# Mutating a minibinder against a family 2 glycosyl transferase

The target was a family 2 glycosyl transferase from Bacillaceae.

Target sequence: MISVITCTNRQPFIHNLFSNYLSQHLEEKELIIVLNGDQLDYRLYKEKSMNHKNITIIQVDEKMSLGECLNLAVSIASYDYIAKFDDDDYYSPFYLLEAMDSVKKTNAKVIGKSSIYIYFKGEQTLGLYNPNQDNRYIDISTLLMGATLLIEKKLLMKIPFPDRNLGEDTYFQLQCLSEQVPIYSTSTYHYAYIRYNTPLHHTSDSTNVRLMRKCQRLRQTIDYKKVVRHEN

Starting binder: MESEEVKQIRRAIYKAVLELAKNIYMTYLGGFSSGNFDNLSDQLTPEELEEVKKILPFLLSIAIKLKIKEREVEEAEAKQ

In silico complex, binder last:
Amino acid sequence: MISVITCTNRQPFIHNLFSNYLSQHLEEKELIIVLNGDQLDYRLYKEKSMNHKNITIIQVDEKMSLGECLNLAVSIASYDYIAKFDDDDYYSPFYLLEAMDSVKKTNAKVIGKSSIYIYFKGEQTLGLYNPNQDNRYIDISTLLMGATLLIEKKLLMKIPFPDRNLGEDTYFQLQCLSEQVPIYSTSTYHYAYIRYNTPLHHTSDSTNVRLMRKCQRLRQTIDYKKVVRHEN
Amino acid sequence: MESEEVKQIRRAIYKAVLELAKNIYMTYLGGFSSGNFDNLSDQLTPEELEEVKKILPFLLSIAIKLKIKEREVEEAEAKQ
């Protein structure tokens, strides 16, 4: 079914990374983690993986680009579909099930989300970013968010991620559109982009204000996962 | 059959147009806003941003037409 790939260069999100994968209700899956840098402790990731099947961990030089790291993970993937998970976001237990349902219902080779929830953790505020772009094929005006991509492996063998640290997701999608590859945006549910207010995000105060201004349906909540999972 | 020189020119134009569209998009519209990154759209006037939004579909349409022509030539030459 699905090979989940995650490239990371930072360790604070190790628990979140595993939780997003392990919580998926889809049974036929694997996780491929690319540790981009020698400073990451391979043993911590290996220890956390030991009681779980189908988890592969590879450590590579920090000079490898994000695109190269993603392509390495794809090259060893066992399943026909590749899901790109970021380590610091939220993926509900239904995320991979929804993605596979969309594969069955569309002719798209690239699935993901153009309309997403953003959760501003410090402000305890949930917003809807880029609304009304759900449940449709995309064009150049409404690309999928890079953390939400699910891609047919055969397509990635023909059109790999570019050798870039920034924009690998955007360049990939524009290449696909230029080749008339169908790309589909699913529902707004089952994924949330998480914004933090920590010293590691010194620009987050001004960036978060700008992102909030771009969101609709802002609401304060502590239980954003209930909304994202589409639970009432 | 098309000459190899014409085929190379078409591929070069395709690559150049697509790379231009990618760079314009990344700078002003996307990539930066889908993650933790800012784009430079706030540095444009509303009028300038509208011009960027118009140019991108046009550049992409040229790239698509060039790719379609490449496929048509390949198919025609494969059939002899």

All complexes here were modelled, and all binding outcomes were predicted from them rather than measured.

## Step 1: M26V + R71Y

The binder's Met26, in helix 1, lay against target Gly167, Thr170 and Tyr171, while Arg71, in helix 2, hydrogen-bonded to target Gln180 and the Glu179 backbone. For binding, the pair was predicted to be strongly detrimental. The variant had no reliable placement on the target. Valine's shorter reach or the loss of arginine's hydrogen bonds could have been responsible.

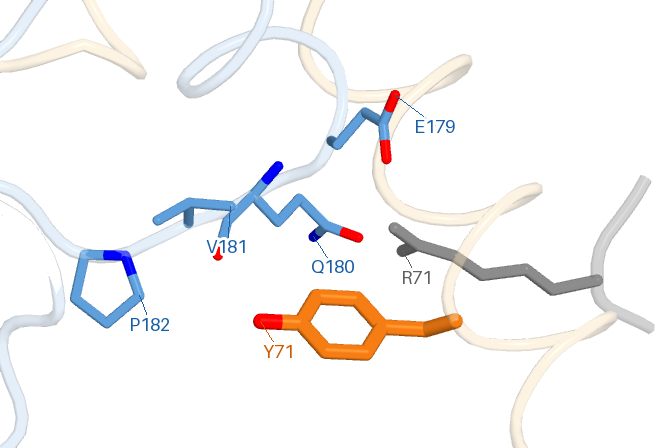
R71Y overlaid on the earlier pose near target Glu179 and Gln180, with the old side chain gray, the new one orange and target residues blue. Here and below, any dashes link polar atoms that lie close in one sampled model; the description keeps to bonds found in a majority of the models.

## Step 2: L18N

Leu18, in the binder's helix 1, rested on target Gln175 and Ser178. For the L18N variant, predicted affinity declined sharply, and the docking became uncertain. Asparagine is close to leucine in size but polar, which suggested that this position needed a nonpolar surface.

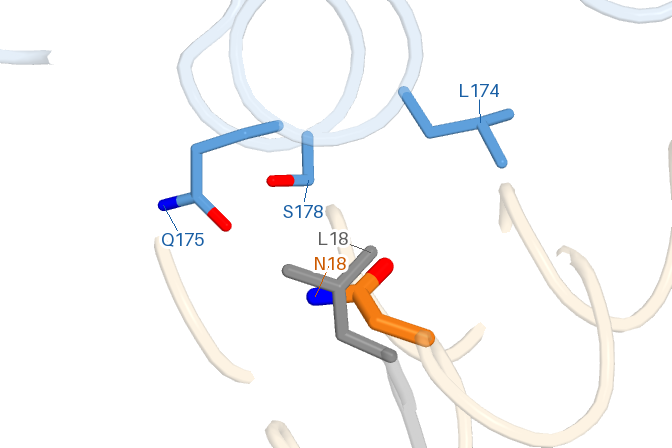
L18N beside target Leu174, Gln175 and Ser178.

## Step 3: F32M + N36W

Phe32 and Asn36, in the binder's loop, had no persistent contact with the target. When both mutations were introduced into the running best, modelled binding was greatly weakened. No dependable complex emerged, and the contacts did not explain why.

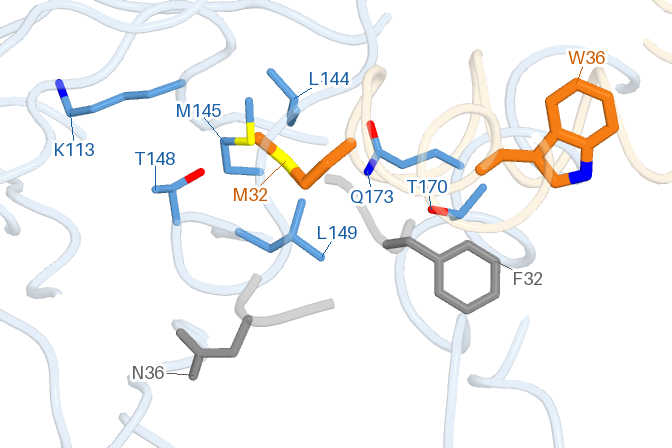
F32M + N36W overlaid on the earlier pose near target Leu144, Met145 and Thr170.

## Step 4: Y14V + M26Y

In the binder's helix 1, Tyr14 hydrogen-bonded to target Gln175 and Ser178, and Met26 covered target Gly167, Thr170 and Tyr171. For binding, this pair was predicted to be detrimental. Val14 lost steady contact, and Tyr26 only grazed target Leu166. The binder's Lys22 left target Leu174 and Gln175 and approached the like-charged target Arg164. These changes probably outweighed a new salt bridge from binder Glu19 to Arg164 and new packing of binder Leu18 on target Tyr171.

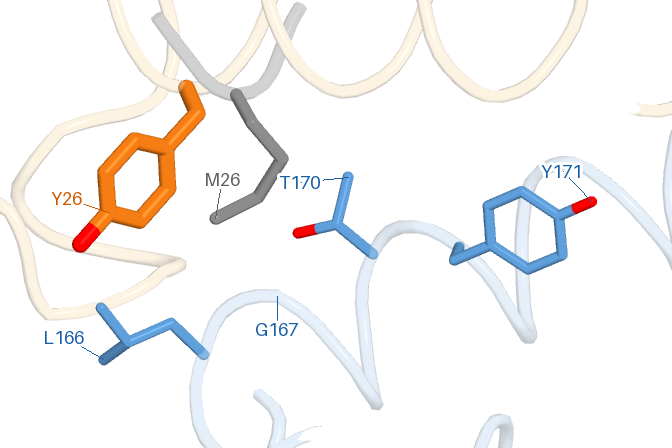
M26Y beside target Leu166, Gly167, Thr170 and Tyr171.

## Step 5: L18A

This mutation shortened the binder's Leu18, which sat on target Gln175 and Ser178. For the L18A variant, computed affinity fell steeply, leaving no trustworthy binding mode. Alanine is nonpolar but small, so together with step 2 this suggested that both bulk and hydrophobicity mattered here.

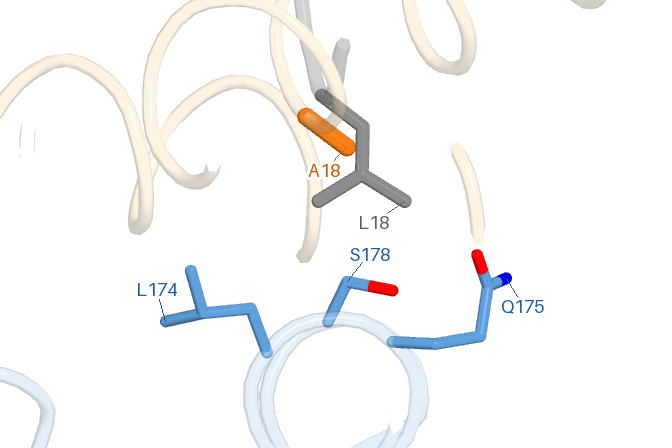
L18A overlaid on the earlier pose near target Leu174, Gln175 and Ser178.

## Step 6: L18V + L60K

The binder's Leu18 touched target Gln175 and Ser178, and Leu60, in helix 2, nestled against target Ile140, Leu177 and Ser178. When the pair was introduced, predicted binding was much weaker, and the binder could not be placed with confidence. Valine may have been too short, and lysine would have brought a charge to a largely hydrophobic patch. Their effects could not be separated.

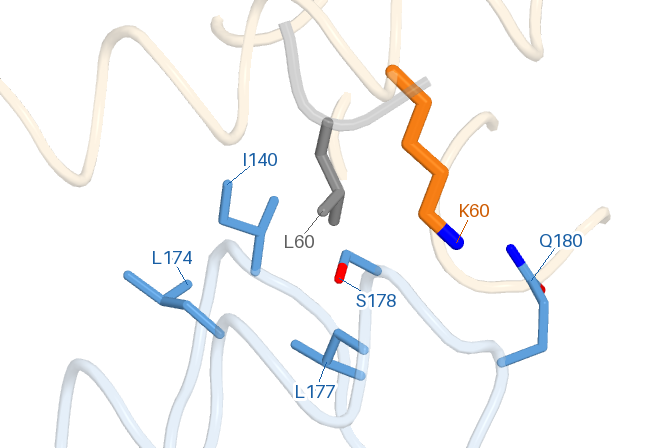
L60K near target Ile140, Leu174, Leu177 and Ser178.

## Step 7: F37L

Phe37, in the binder's loop, made no lasting target contact at this stage. For binding, F37L was predicted to be severely detrimental. The model gave no reliable pose, a result that the contacts left unexplained.

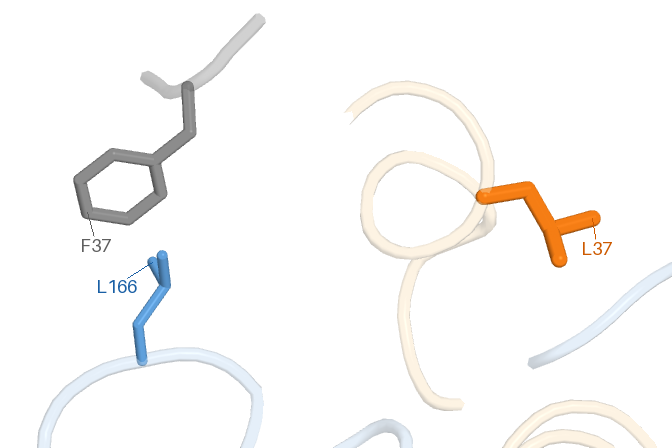
F37L overlaid on the earlier pose near target Leu166.

## Step 8: N36L + K67E

The binder's loop residue Asn36 had no steady partner, while Lys67, in helix 2, lay against target Glu179. For this variant, predicted affinity dropped markedly, and no convincing complex formed. A glutamate beside Glu179 would be expected to repel it, although a contribution from N36L could not be excluded.

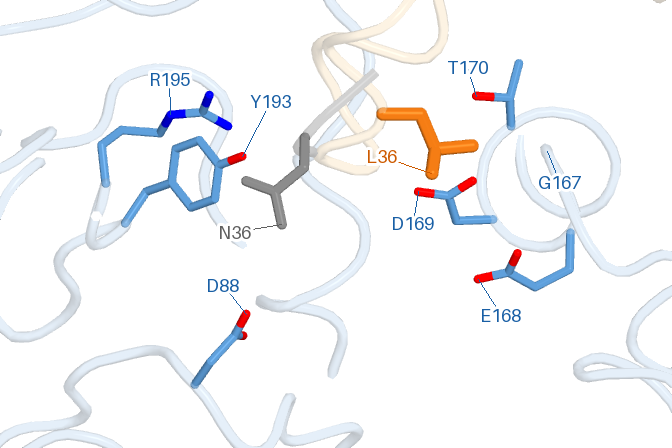
N36L overlaid on the earlier pose near target Gly167, Glu168, Asp169 and Thr170.

## Step 9: A63D + I68E

In the binder's helix 2, Ala63 brushed target Ser178 and Ile68 leaned on target Gln180. When both mutations were introduced, modelled binding was greatly weakened, with no settled pose. As in step 8, negative charge had been added near target Glu179, so repulsion was plausible, as was the loss of isoleucine's packing.

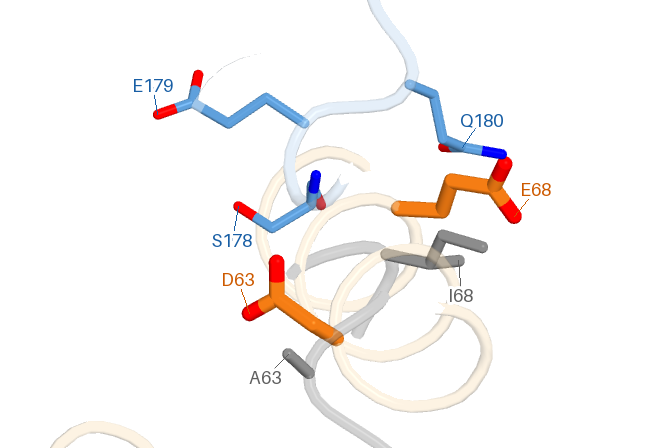
A63D + I68E overlaid on the earlier pose near target Ser178, Glu179 and Gln180.

## Step 10: L60Y + R71K

In the binder's helix 2, Leu60 contacted target Ile140, Leu177 and Ser178, and Arg71 hydrogen-bonded to target Gln180 and the Glu179 backbone. For binding, the pair was predicted to be detrimental. Tyr60 kept leucine's partners and added a hydrogen bond to the backbone of target Leu174, but Lys71 held no steady contact. Binder Tyr14 also lost its hold on target Gln175 and Ser178. The lost hydrogen bonds perhaps cost more than was gained here and at binder Ser33 and Pro57.

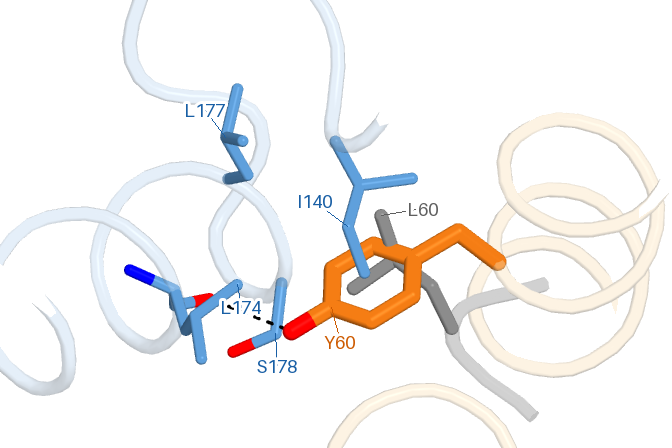
L60Y beside target Ile140, Leu174, Leu177 and Ser178.

## Step 11: F32G

This mutation removed the side chain of the binder's Phe32, a loop residue without a stable target contact. For the F32G variant, predicted affinity improved, and it became the running best.

Gly32 only skimmed target Met145, Gly146 and Asp169, but the binder shifted on the target. Its Leu18 gained target Tyr171 and Leu174 while leaving Ser178, and its Glu19 formed a salt bridge with target Arg164. Binder Tyr14 lost its hydrogen bond to target Gln175, and binder Lys22 left target Leu174. Glycine's small size and backbone freedom probably let the binder seat itself better.

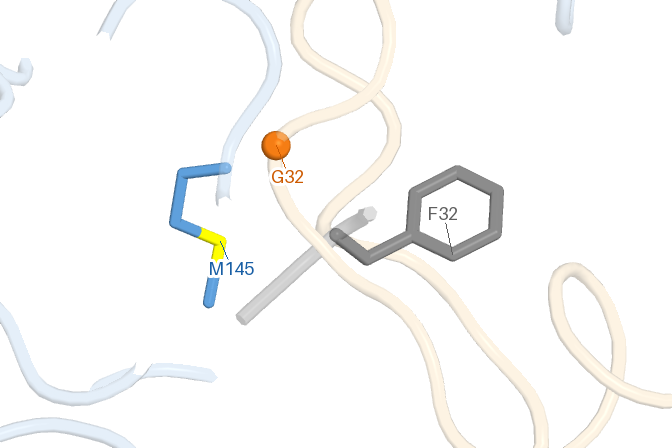
F32G near target Met145, with the old binder overlaid on the new pose.

## Step 12: K22F + P57E

The binder's Lys22, in helix 1, now lay on target Gly167, Thr170 and Tyr171, close to the positive charge of target Arg164. Pro57, in helix 2, touched target Ile140. When the pair was introduced into the running best, predicted binding was improved, and both mutations were carried forward.

Phe22 kept lysine's packing partners and also lay against Arg164. Glu57 scarcely reached Ile140, while binder Ile64 gained contact with target Gln180. Replacing a repelled charge with an aromatic ring, which can pair favorably with arginine, was a likely explanation, but neither mutation was tested alone.

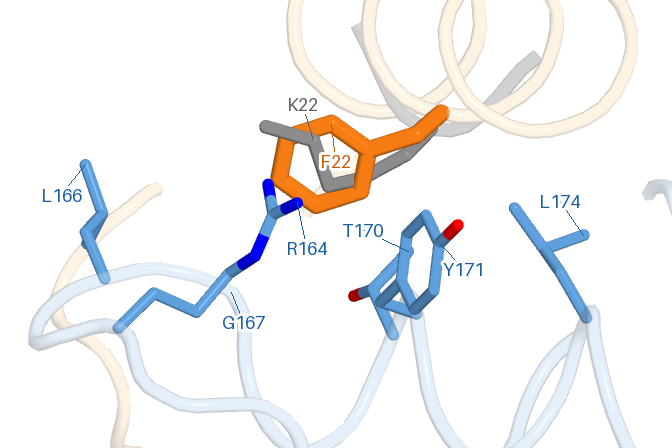
K22F among target Arg164, Gly167, Thr170 and Tyr171.

## Step 13: N36Y

The binder's Asn36 still had no consistent partner on the target. For binding, N36Y was predicted to be neutral, and it was not kept. Tyr36 reached target Leu166, but this hydrophobic contact apparently added little.

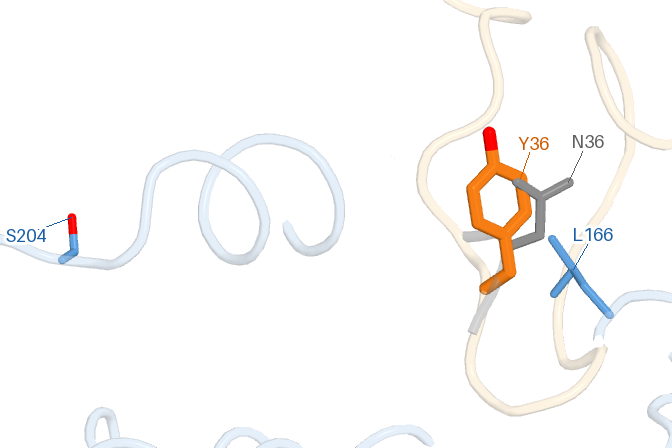
N36Y near target Leu166 and Ser204.

## Step 14: I64T + I68T

In the binder's helix 2, Ile64 rested on target Ser178 and Gln180, and Ile68 just brushed Gln180. For this variant, computed affinity held steady, so the running best stayed. Thr64 retained both partners and hydrogen-bonded to the Ser178 backbone, while Thr68 remained marginal. Threonine is branched like isoleucine and uncharged, which may have suited this polar edge equally well.

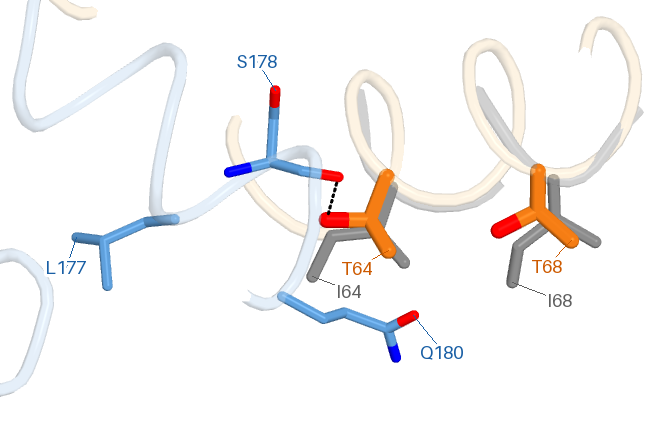
I64T + I68T beside target Leu177, Ser178 and Gln180.

## Step 15: F37S

By now the binder's Phe37 was packed among target Ile118, Tyr129, Met145, Tyr193 and Leu211, with a backbone hydrogen bond to target Lys214. When F37S was introduced, predicted binding was left essentially unchanged, and the mutation was set aside. Ser37 kept only Leu211. The contacts did not explain why losing so much packing mattered so little, when F37L had been so costly in the earlier design.

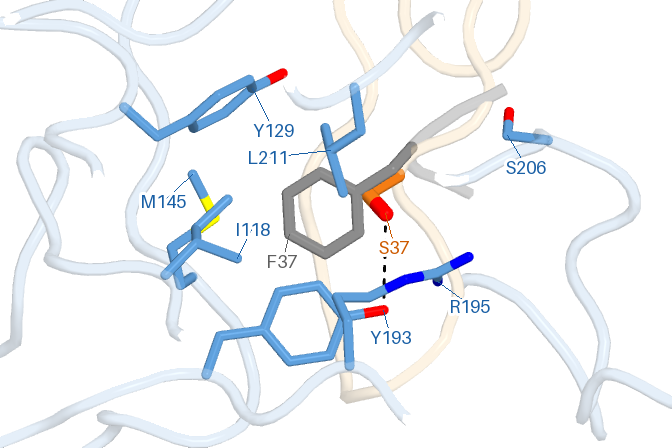
F37S among target Ile118, Tyr129, Met145, Tyr193 and Leu211.

## Step 16: S33G + E57D

The binder's loop residue Ser33 had no steady target contact, and Glu57, in helix 2, grazed target Ile140. For binding, the pair was predicted to be neutral, and it was not adopted. Gly33 lightly touched target Asp86, Gly146, Ala147 and Asp169, and Asp57 still only grazed Ile140. Such faint contacts probably contributed little.

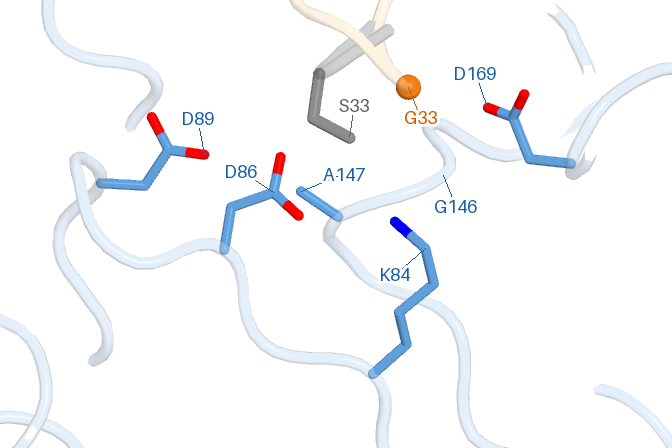
S33G near target Asp86, Gly146, Ala147 and Asp169.

## The final design and what the target wants

The best design came from step 12 and carried K22F + F32G + P57E. It was predicted to bind far better than the start, with a confidently modelled interface.

Final binder: MESEEVKQIRRAIYKAVLELAFNIYMTYLGGGSSGNFDNLSDQLTPEELEEVKKILEFLLSIAIKLKIKEREVEEAEAKQ

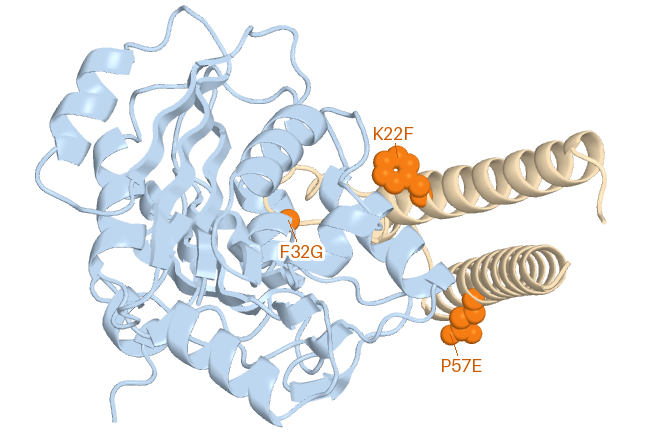
The final complex, with the target pale blue, the binder pale orange and the side chains that differ from the start as orange spheres.

The predictions favored a hydrophobic and aromatic face on the binder's helix 1. Leu18, against target Tyr171, Leu174 and Gln175, had the clearest support, since smaller or polar replacements fared badly in the starting design. Phe22 and Met26 covered target Gly167 and Thr170, Tyr14 hydrogen-bonded to target Ser178, and Tyr25 lay against target Leu143. Target Arg164 appeared to prefer acidic or aromatic neighbors, here binder Glu19 and Phe22, to lysine.

On helix 2, the models favored leucine at binder position 60, against target Ile140 and Leu177, and Lys67 opposite target Glu179. Variants that added acids near Glu179 or replaced binder Arg71 ranked lower, though always with a second mutation present. Positions 64 and 68 tolerated threonine.

In the binder's loop, the predictions favored glycine at position 32, the only improvement traced to a single mutation. Binder Asp38 and Asp42 formed salt bridges with target Arg210, and Asn39 hydrogen-bonded to target Tyr129 and Lys214, though none of these was varied. Extra bulk at position 36 brought no predicted gain, and the value of Phe37 seemed to depend on the surrounding design.